# Substitutions in an antibody Fv directed at ribonuclease VapC

The target was ribonuclease VapC from Poribacteria bacterium.

Target sequence: MIVVDCSVLIAGLLPDEVEKQAQLLLEDLQYGKTVAVVPSLFYQEISNALLMAYRRKRINRDVLQQYLDVITILPVTVDTAAATQGSTMKRVCELAEKHGLTTYDASYLELAMRLELLLATLDADLYNVAVEIGVAYPMTTD

Starting Fv, numbered sequentially along each chain: VH: EVQLVQSGPELKKPGASVKVSCKASGYIFTLFGINWVRQAPGQGLEWMGWINTRRGKPTYADDFKGRFVFSLDTSVSTAYLQISSLKAEDTAVYYCERYLGPYNWGQGTLVTVSS VL: DIQVTQSPSSLSASVGDRVTITCITSTDNKYNLNWYQQKPGKVPKLLISGATDLQPGVPSRFSGSGSGTDFTLTISSLQPEDVATYYCLQYYNYRFTFGQGTKVEIK

Co-folded model of the target and the binder:
Amino acid sequence: MIVVDCSVLIAGLLPDEVEKQAQLLLEDLQYGKTVAVVPSLFYQEISNALLMAYRRKRINRDVLQQYLDVITILPVTVDTAAATQGSTMKRVCELAEKHGLTTYDASYLELAMRLELLLATLDADLYNVAVEIGVAYPMTTD
Amino acid sequence: EVQLVQSGPELKKPGASVKVSCKASGYIFTLFGINWVRQAPGQGLEWMGWINTRRGKPTYADDFKGRFVFSLDTSVSTAYLQISSLKAEDTAVYYCERYLGPYNWGQGTLVTVSS
Amino acid sequence: DIQVTQSPSSLSASVGDRVTITCITSTDNKYNLNWYQQKPGKVPKLLISGATDLQPGVPSRFSGSGSGTDFTLTISSLQPEDVATYYCLQYYNYRFTFGQGTKVEIK
């Protein structure tokens, strides 16, 4: 089980040598090697990221729909208990302040720390903090 | 409308080879792997393996390593199953299936191996 | 594969009966189990994905339950058109295994 952000899944859908680890992680989810847990904002983030890719003409409408279909079939669980508690809001805010992150990015970090899971991300700032704390999923190999 | 259309039935002698095709339409071929599934007459479904359509990398079930080869032609959105050194026990219907997502099966290809 | 045990191998029931088919897997695969229906002379059809997710166009009398190693397909009220062989499929770590199948017949 891992925490994954939208940057990894977007990169996994697109062909690129830099995103090879993201493609492998997407396949691990598709073919039953692992499952993911995400904060409640994840689906809002991923849908917006895919819509922006369409608006910037990186993908067309048929590709957008098919990428949305792939995301909906992945074994992703939303952590709703943490999203409804004020104590979690305070922890997320403290992490964001301490590490110079947005509260959105810090919500992924808090989830990984609380559940003792690795966090997969291609966001450089979030990745660097995840490495510093010791929860980074390895996104660079060879 | 996703469709997987397979090549027609084959009648072969022992020792020959056969190549079954599976042409995909209605979706991005490289987003989803293709499973190959065998069903001998009167028997259950057997997973033979799958092919990663993005990288062209096949994975074979243990019993299907050797004489069975999966391949692709992504320019025509087509997956292939080649069986060499055919045996009578290879007589079966061979299915392709688009794996994960809106699932779709090919119509099956009957391969008959007899002398 | 020997990792999936489907039961029963066959059953005979009356129209309107509740029918239960089970799959037991040797590995905890969470919810990575699908159910397929194959009518005589037809291609297999996916009924349920992810242990519980009913596919579009599949009648609501079909349901899936279970997680981990114990999974169940239920037909709440058997209909004549449900005569078929049913298969579960485990998928785990890039590999797949069908159950042996359950032949369902009407008395």

All structures and binding outcomes described here were predicted computationally rather than measured.

## CDR-H2, CDR-L3 and their neighbours

As far as predicted binding went, heavy-chain p.Arg55Asp was neutral, and the starting design remained the current lead. Arg55, in CDR-H2, had formed a salt bridge with target Glu27, whereas the shorter aspartate made no persistent contact. That even a charge reversal was tolerated suggested that the salt bridge contributed little, as is common when water competes for the charged groups.

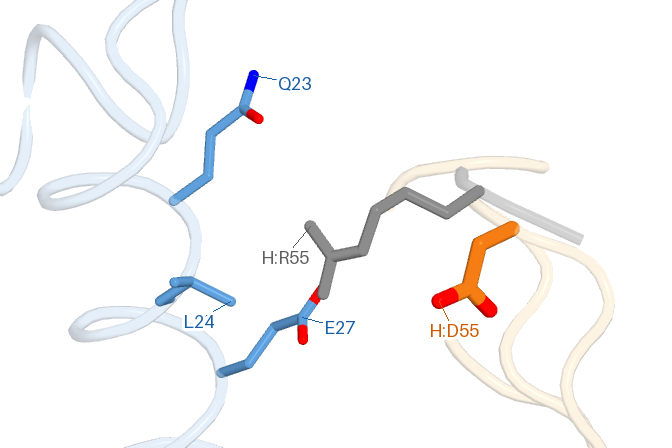
Heavy-chain p.Arg55Asp, with the old side chain in gray, the new one in orange, and target Gln23, Leu24 and Glu27 in blue. These views use one predicted model apiece and draw its polar contacts as dashes; the text counts only contacts that most of the models share.

Heavy-chain p.Gly33Met/p.Arg54Tyr, together with light-chain p.Tyr91Leu, severely compromised predicted affinity. In the current lead, heavy-chain Gly33 of CDR-H1 formed a backbone hydrogen bond with target Tyr31, and heavy-chain Arg54 of CDR-H2 grazed target Gly12 to Pro15 and Gln23. Light-chain Tyr91 of CDR-L3 rested against target Gly32. The variant could not be placed reliably on the target, so its contacts were unknown. Methionine may have crowded a site suited to glycine, but no single substitution could be blamed.

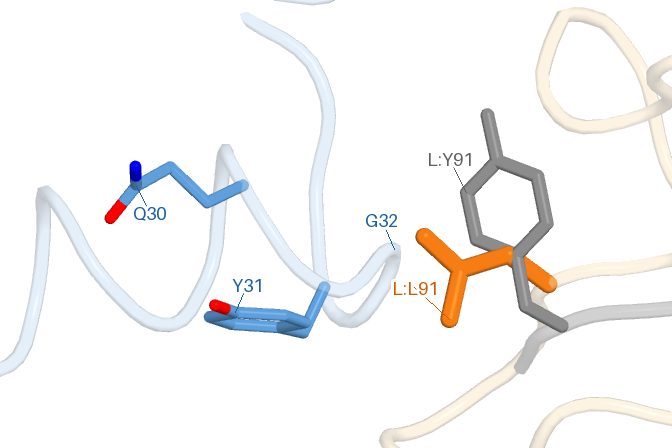
Light-chain p.Tyr91Leu beside target Gln30, Tyr31 and Gly32.

Relative to the current lead, heavy-chain p.Arg54Tyr with light-chain p.Tyr94Ala/p.Phe96Tyr was expected to be highly detrimental to binding. Light-chain Tyr94 of CDR-L3 had lain against target Glu27, Asp28, Tyr31 and Lys33, hydrogen bonding to both the side chain and backbone of Asp28 and pairing its own backbone with that of Tyr31. Heavy-chain Arg54 and light-chain Phe96 had made only glancing contact, the latter with target Tyr31. No dependable binding mode emerged for the variant. Removal of the well-connected Tyr94 ring was a plausible cause, although it was not isolated.

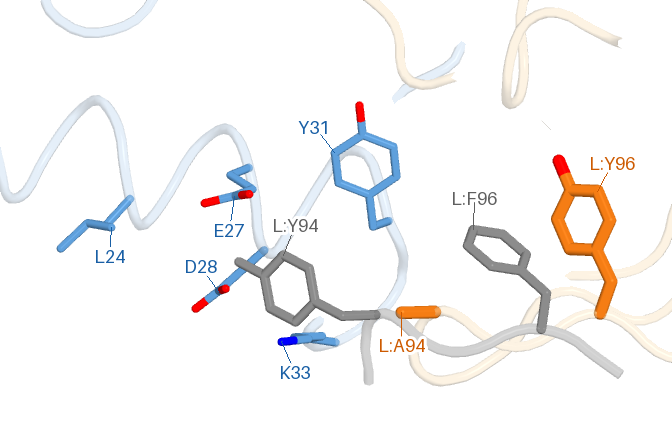
Light-chain p.Tyr94Ala/p.Phe96Tyr with target Leu24, Glu27, Asp28, Tyr31 and Lys33.

The variant combining heavy-chain p.Tyr99Phe with light-chain p.Asn93Lys/p.Tyr94Phe was predicted to bind far less tightly than the current lead, which was still the starting design. Heavy-chain Tyr99 of CDR-H3 had leaned on target Tyr31, and light-chain Asn93 had shared a backbone hydrogen bond with target Gly32. Again, the new complex was too uncertain to interpret. Phenylalanine retains tyrosine's ring but lacks its hydroxyl, so light-chain position 94 may have lost its hydrogen bonds to target Asp28. Either accompanying substitution could also have contributed.

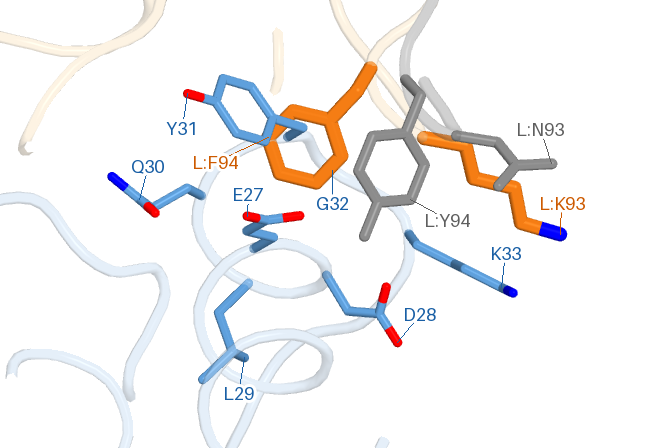
Light-chain p.Asn93Lys/p.Tyr94Phe, superimposed on the earlier design's pose, with target residues Glu27 to Lys33.

## The CDR-H1 loop

In terms of modelled binding, heavy-chain p.Phe32Tyr was beneficial, and this variant became the current lead. Phenylalanine had contacted target Val70, while tyrosine kept that contact and also reached target Ile73. The slightly longer side chain may have covered this hydrophobic helical surface more fully, with a polar tip better suited to any exposure to water.

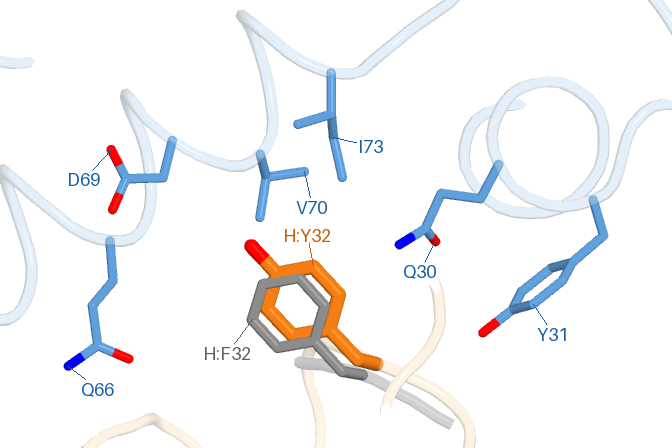
Heavy-chain p.Phe32Tyr near target Gln66, Asp69, Val70 and Ile73.

Heavy-chain p.Ile28Tyr sharply reduced computed affinity and was discarded. The isoleucine had nestled against target Val63 and Gln66 and made a backbone hydrogen bond with the latter. With tyrosine, the Fv had no well-defined placement, possibly because a large, flat ring could not fit where a compact, branched side chain had met the helix.

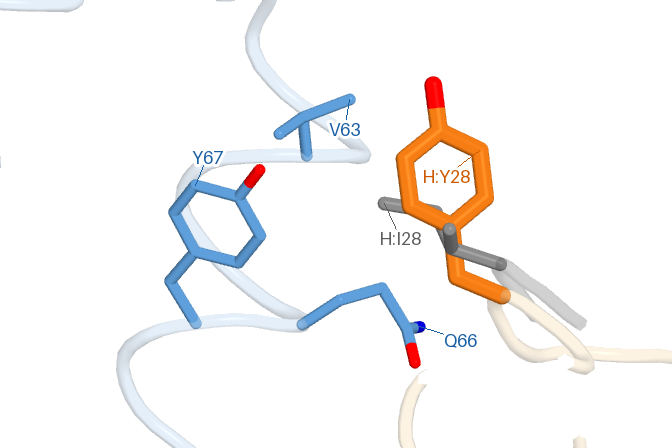
Heavy-chain p.Ile28Tyr beside target Val63, Gln66 and Tyr67.

Compared with the current lead, heavy-chain p.Gly33Pro was predicted to be strongly detrimental. Glycine had provided a backbone hydrogen bond to target Tyr31, and the proline variant yielded no trustworthy complex. Proline lacks an amide hydrogen, restricts the backbone and adds bulk. Together with the earlier methionine-containing variant, this suggested that close approach to target Tyr31 depended on glycine's small size or conformational freedom.

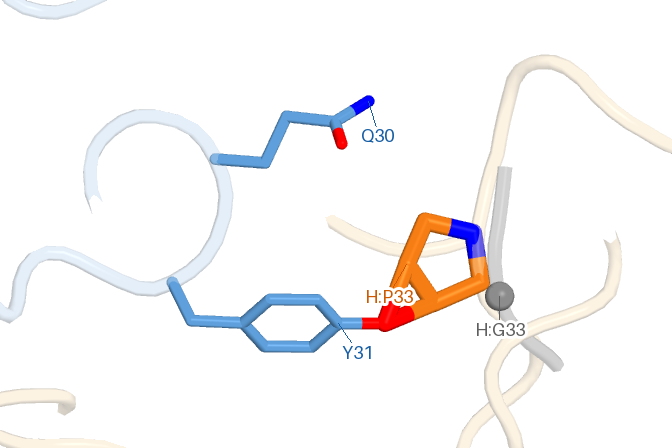
Heavy-chain p.Gly33Pro with target Gln30 and Tyr31.

## The light-chain loops

Taken alone, light-chain p.Lys30Glu was expected to bind about as tightly as the current lead, and it was not retained. Neither residue at this CDR-L1 position engaged the target consistently, which probably explained the indifference to charge. Elsewhere, light-chain Tyr91 lost its packing against target Gly32 at no evident cost.

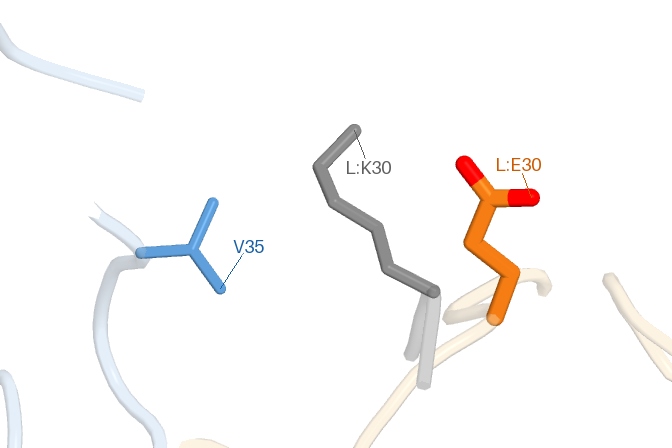
Light-chain p.Lys30Glu and target Val35.

For predicted binding, light-chain p.Asn32Trp was neutral, leaving the current lead unchanged. The asparagine, also in CDR-L1, had only brushed target Gly32 and Val35, whereas tryptophan spread across target Gly32, Lys33, Thr34 and Val35. The broader contact did not translate into a gain, perhaps because covering this partly polar stretch cost as much in desolvation as it returned in packing.

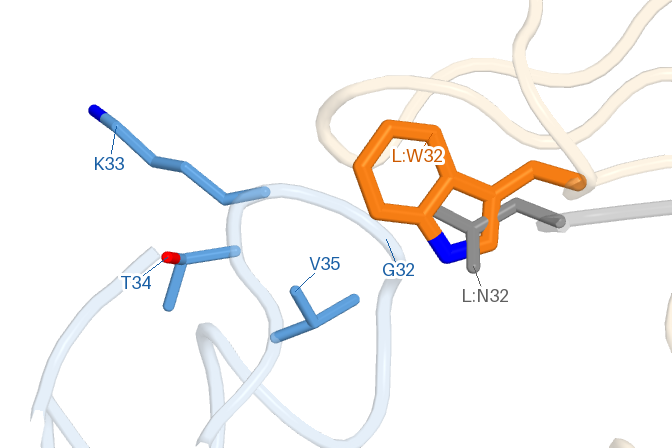
Light-chain p.Asn32Trp alongside target Gly32, Lys33, Thr34 and Val35.

Light-chain p.Tyr94Lys compromised modelled affinity and was set aside. Lysine touched the same target residues as tyrosine and kept the backbone bond with target Tyr31, but it exchanged the hydrogen bonds to target Asp28 for salt bridges with Glu27 and Asp28. Meanwhile, heavy-chain Tyr32 lost contact with target Ile73, and light-chain Asn93 lost its backbone bond with target Gly32. Complementary charge apparently could not replace a rigid ring bearing a hydroxyl, an interpretation consistent with the variants carrying alanine or phenylalanine here.

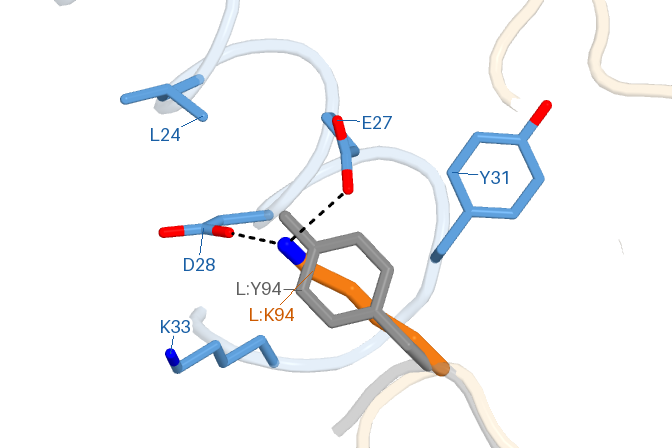
Light-chain p.Tyr94Lys among target Leu24, Glu27, Asp28, Tyr31 and Lys33.

## CDR-H3 and the surrounding loops

Heavy-chain p.Leu31Ile/p.Tyr99Phe with light-chain p.Asn32Tyr was predicted to be detrimental relative to the current lead, and none of these substitutions was kept. Heavy-chain Ile31, in CDR-H1, preserved leucine's backbone hydrogen bond to target Gln30 and its packing with target Tyr67 and Val70. Heavy-chain Phe99 still met target Tyr31. Light-chain Tyr32 settled against target Gly32 and hydrogen bonded to the backbone of target Thr34, while heavy-chain Ile28 gained contact with target Tyr67. These preserved and added contacts did not explain the decline.

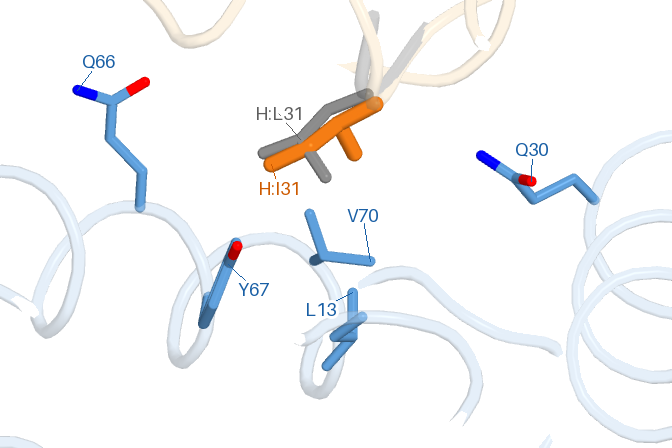
Heavy-chain p.Leu31Ile with target Leu13, Gln30, Gln66, Tyr67 and Val70.

On its own, heavy-chain p.Tyr99Ile gave a variant expected to bind more tightly than the current lead, which it replaced. Isoleucine contacted target Tyr31 just as tyrosine had. The differences lay elsewhere, since heavy-chain Leu100 recovered a contact with target Tyr31 seen in the starting design, and light-chain Lys30 now reached target Val35. A smaller, branched side chain may have let CDR-H3 and its neighbours sit more snugly on the target.

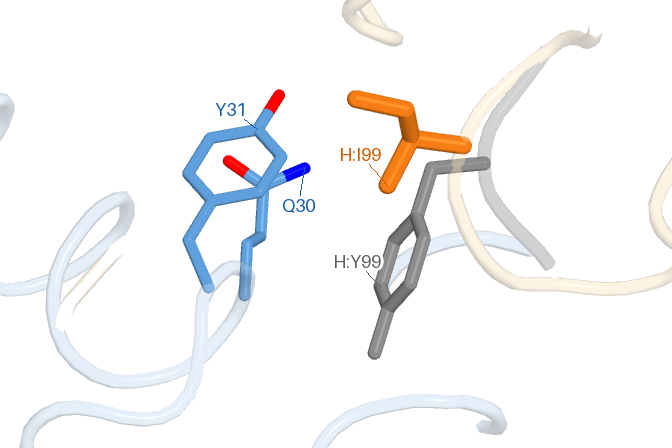
Heavy-chain p.Tyr99Ile next to target Gln30 and Tyr31.

As far as computed binding went, heavy-chain p.Arg55Tyr was detrimental, and arginine was retained. The salt bridge with target Glu27 gave way to packing against that residue and a hydrogen bond to target Gln23, while heavy-chain Leu100 lost contact with target Tyr31. Because aspartate had been tolerated here in the starting design, the missing salt bridge seemed an insufficient explanation. The bulky ring may instead have disturbed the seating of the Fv.

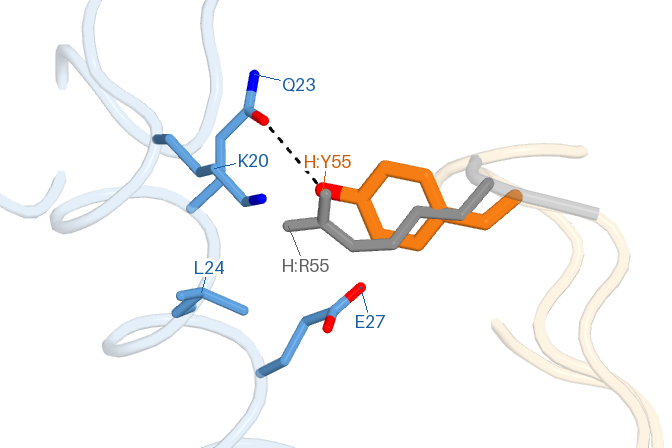
Heavy-chain p.Arg55Tyr with target Lys20, Gln23, Leu24 and Glu27.

Heavy-chain p.Ile28His greatly weakened predicted affinity and was not carried forward. Histidine maintained the packing with target Val63 and Gln66 and the backbone bond to Gln66, although heavy-chain Leu100 again parted from target Tyr31. The contacts did not account for so large an effect. Alongside the tyrosine result, it suggested that position 28 preferred an aliphatic side chain to a more polar aromatic one.

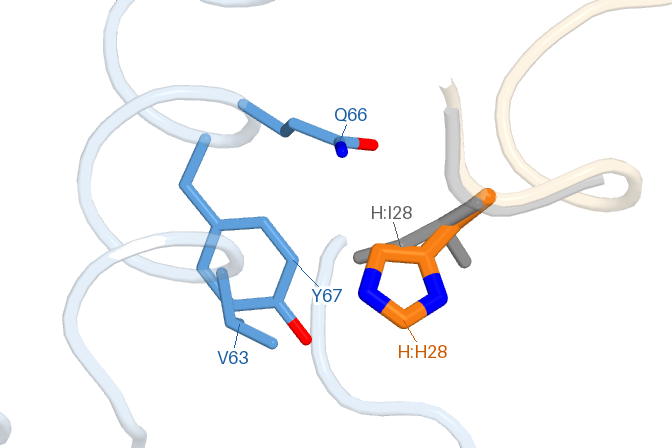
Heavy-chain p.Ile28His near target Val63, Gln66 and Tyr67.

Relative to the current lead, heavy-chain p.Leu100Pro with light-chain p.Tyr31Trp/p.Asn32Gly was predicted to be beneficial, and all three substitutions were adopted. Heavy-chain Pro100 kept leucine's contacts with target Gln30 and Tyr31 and added target Ile73. Light-chain Tyr31 had made no lasting contact, but tryptophan lay on the hydrophobic target residues Val35, Pro75 and Val76. Light-chain Gly32 gave up asparagine's marginal contact with target Gly32. Heavy-chain Ile99 and light-chain Asn93 both gained backbone hydrogen bonds with target Tyr31, while light-chain Lys30 left target Val35. Proline may have stiffened CDR-H3, and glycine may have made room for the tryptophan, but their contributions could not be separated from that of the tryptophan itself.

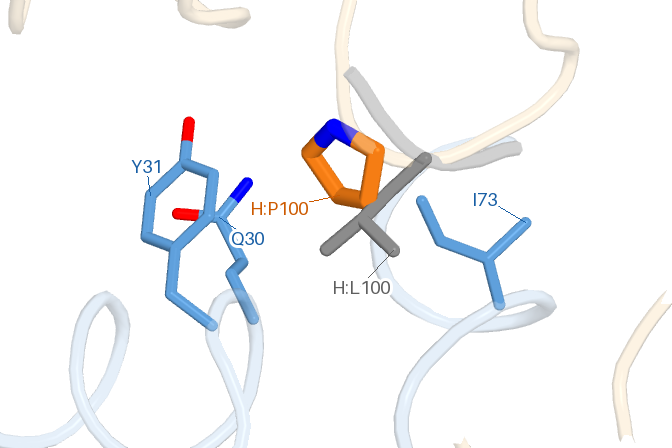
Heavy-chain p.Leu100Pro beside target Gln30, Tyr31 and Ile73.

## The interface as a whole

The best design carried heavy-chain p.Phe32Tyr/p.Tyr99Ile/p.Leu100Pro and light-chain p.Tyr31Trp/p.Asn32Gly. It was predicted to bind far better than the starting Fv, and its interface was modelled with confidence.

Final sequence: VH: EVQLVQSGPELKKPGASVKVSCKASGYIFTLYGINWVRQAPGQGLEWMGWINTRRGKPTYADDFKGRFVFSLDTSVSTAYLQISSLKAEDTAVYYCERIPGPYNWGQGTLVTVSS VL: DIQVTQSPSSLSASVGDRVTITCITSTDNKWGLNWYQQKPGKVPKLLISGATDLQPGVPSRFSGSGSGTDFTLTISSLQPEDVATYYCLQYYNYRFTFGQGTKVEIK

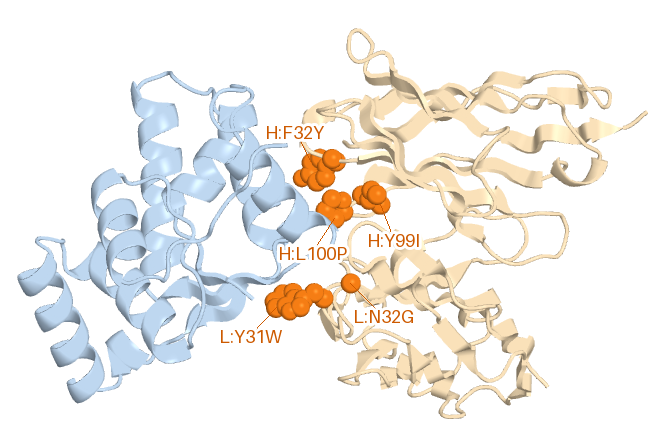
The whole final complex, with the target in pale blue, the Fv in pale orange and the side chains that differ from the start as orange spheres.

The predictions favored a binder that enclosed target Tyr31, using heavy-chain Gly33, Trp50, Ile99 and Pro100 together with light-chain Tyr91, Asn93 and Tyr94. Single substitutions supported glycine at heavy-chain position 33, a compact aliphatic residue at heavy-chain position 99, and tyrosine at light-chain position 94, where it also hydrogen bonded to target Asp28. Along the target helix bearing Val63 to Val70, they supported heavy-chain Ile28 and Tyr32, although the latter's contact with target Ile73 did not persist in the final model. Heavy-chain Pro100, light-chain Gly32 and a tryptophan at light-chain position 31, covering the hydrophobic patch around target Pro75, were favored as a set.

The predictions argued against tyrosine or histidine at heavy-chain position 28, tyrosine at heavy-chain position 55, and replacing heavy-chain Gly33 or light-chain Tyr94. Charge reversals at heavy-chain position 55 and light-chain position 30 offered nothing, and neither new salt bridges nor broader contact ensured a gain. Overall, they favored closely fitted, largely hydrophobic side chains that left the backbone hydrogen bonds around target Tyr31 intact.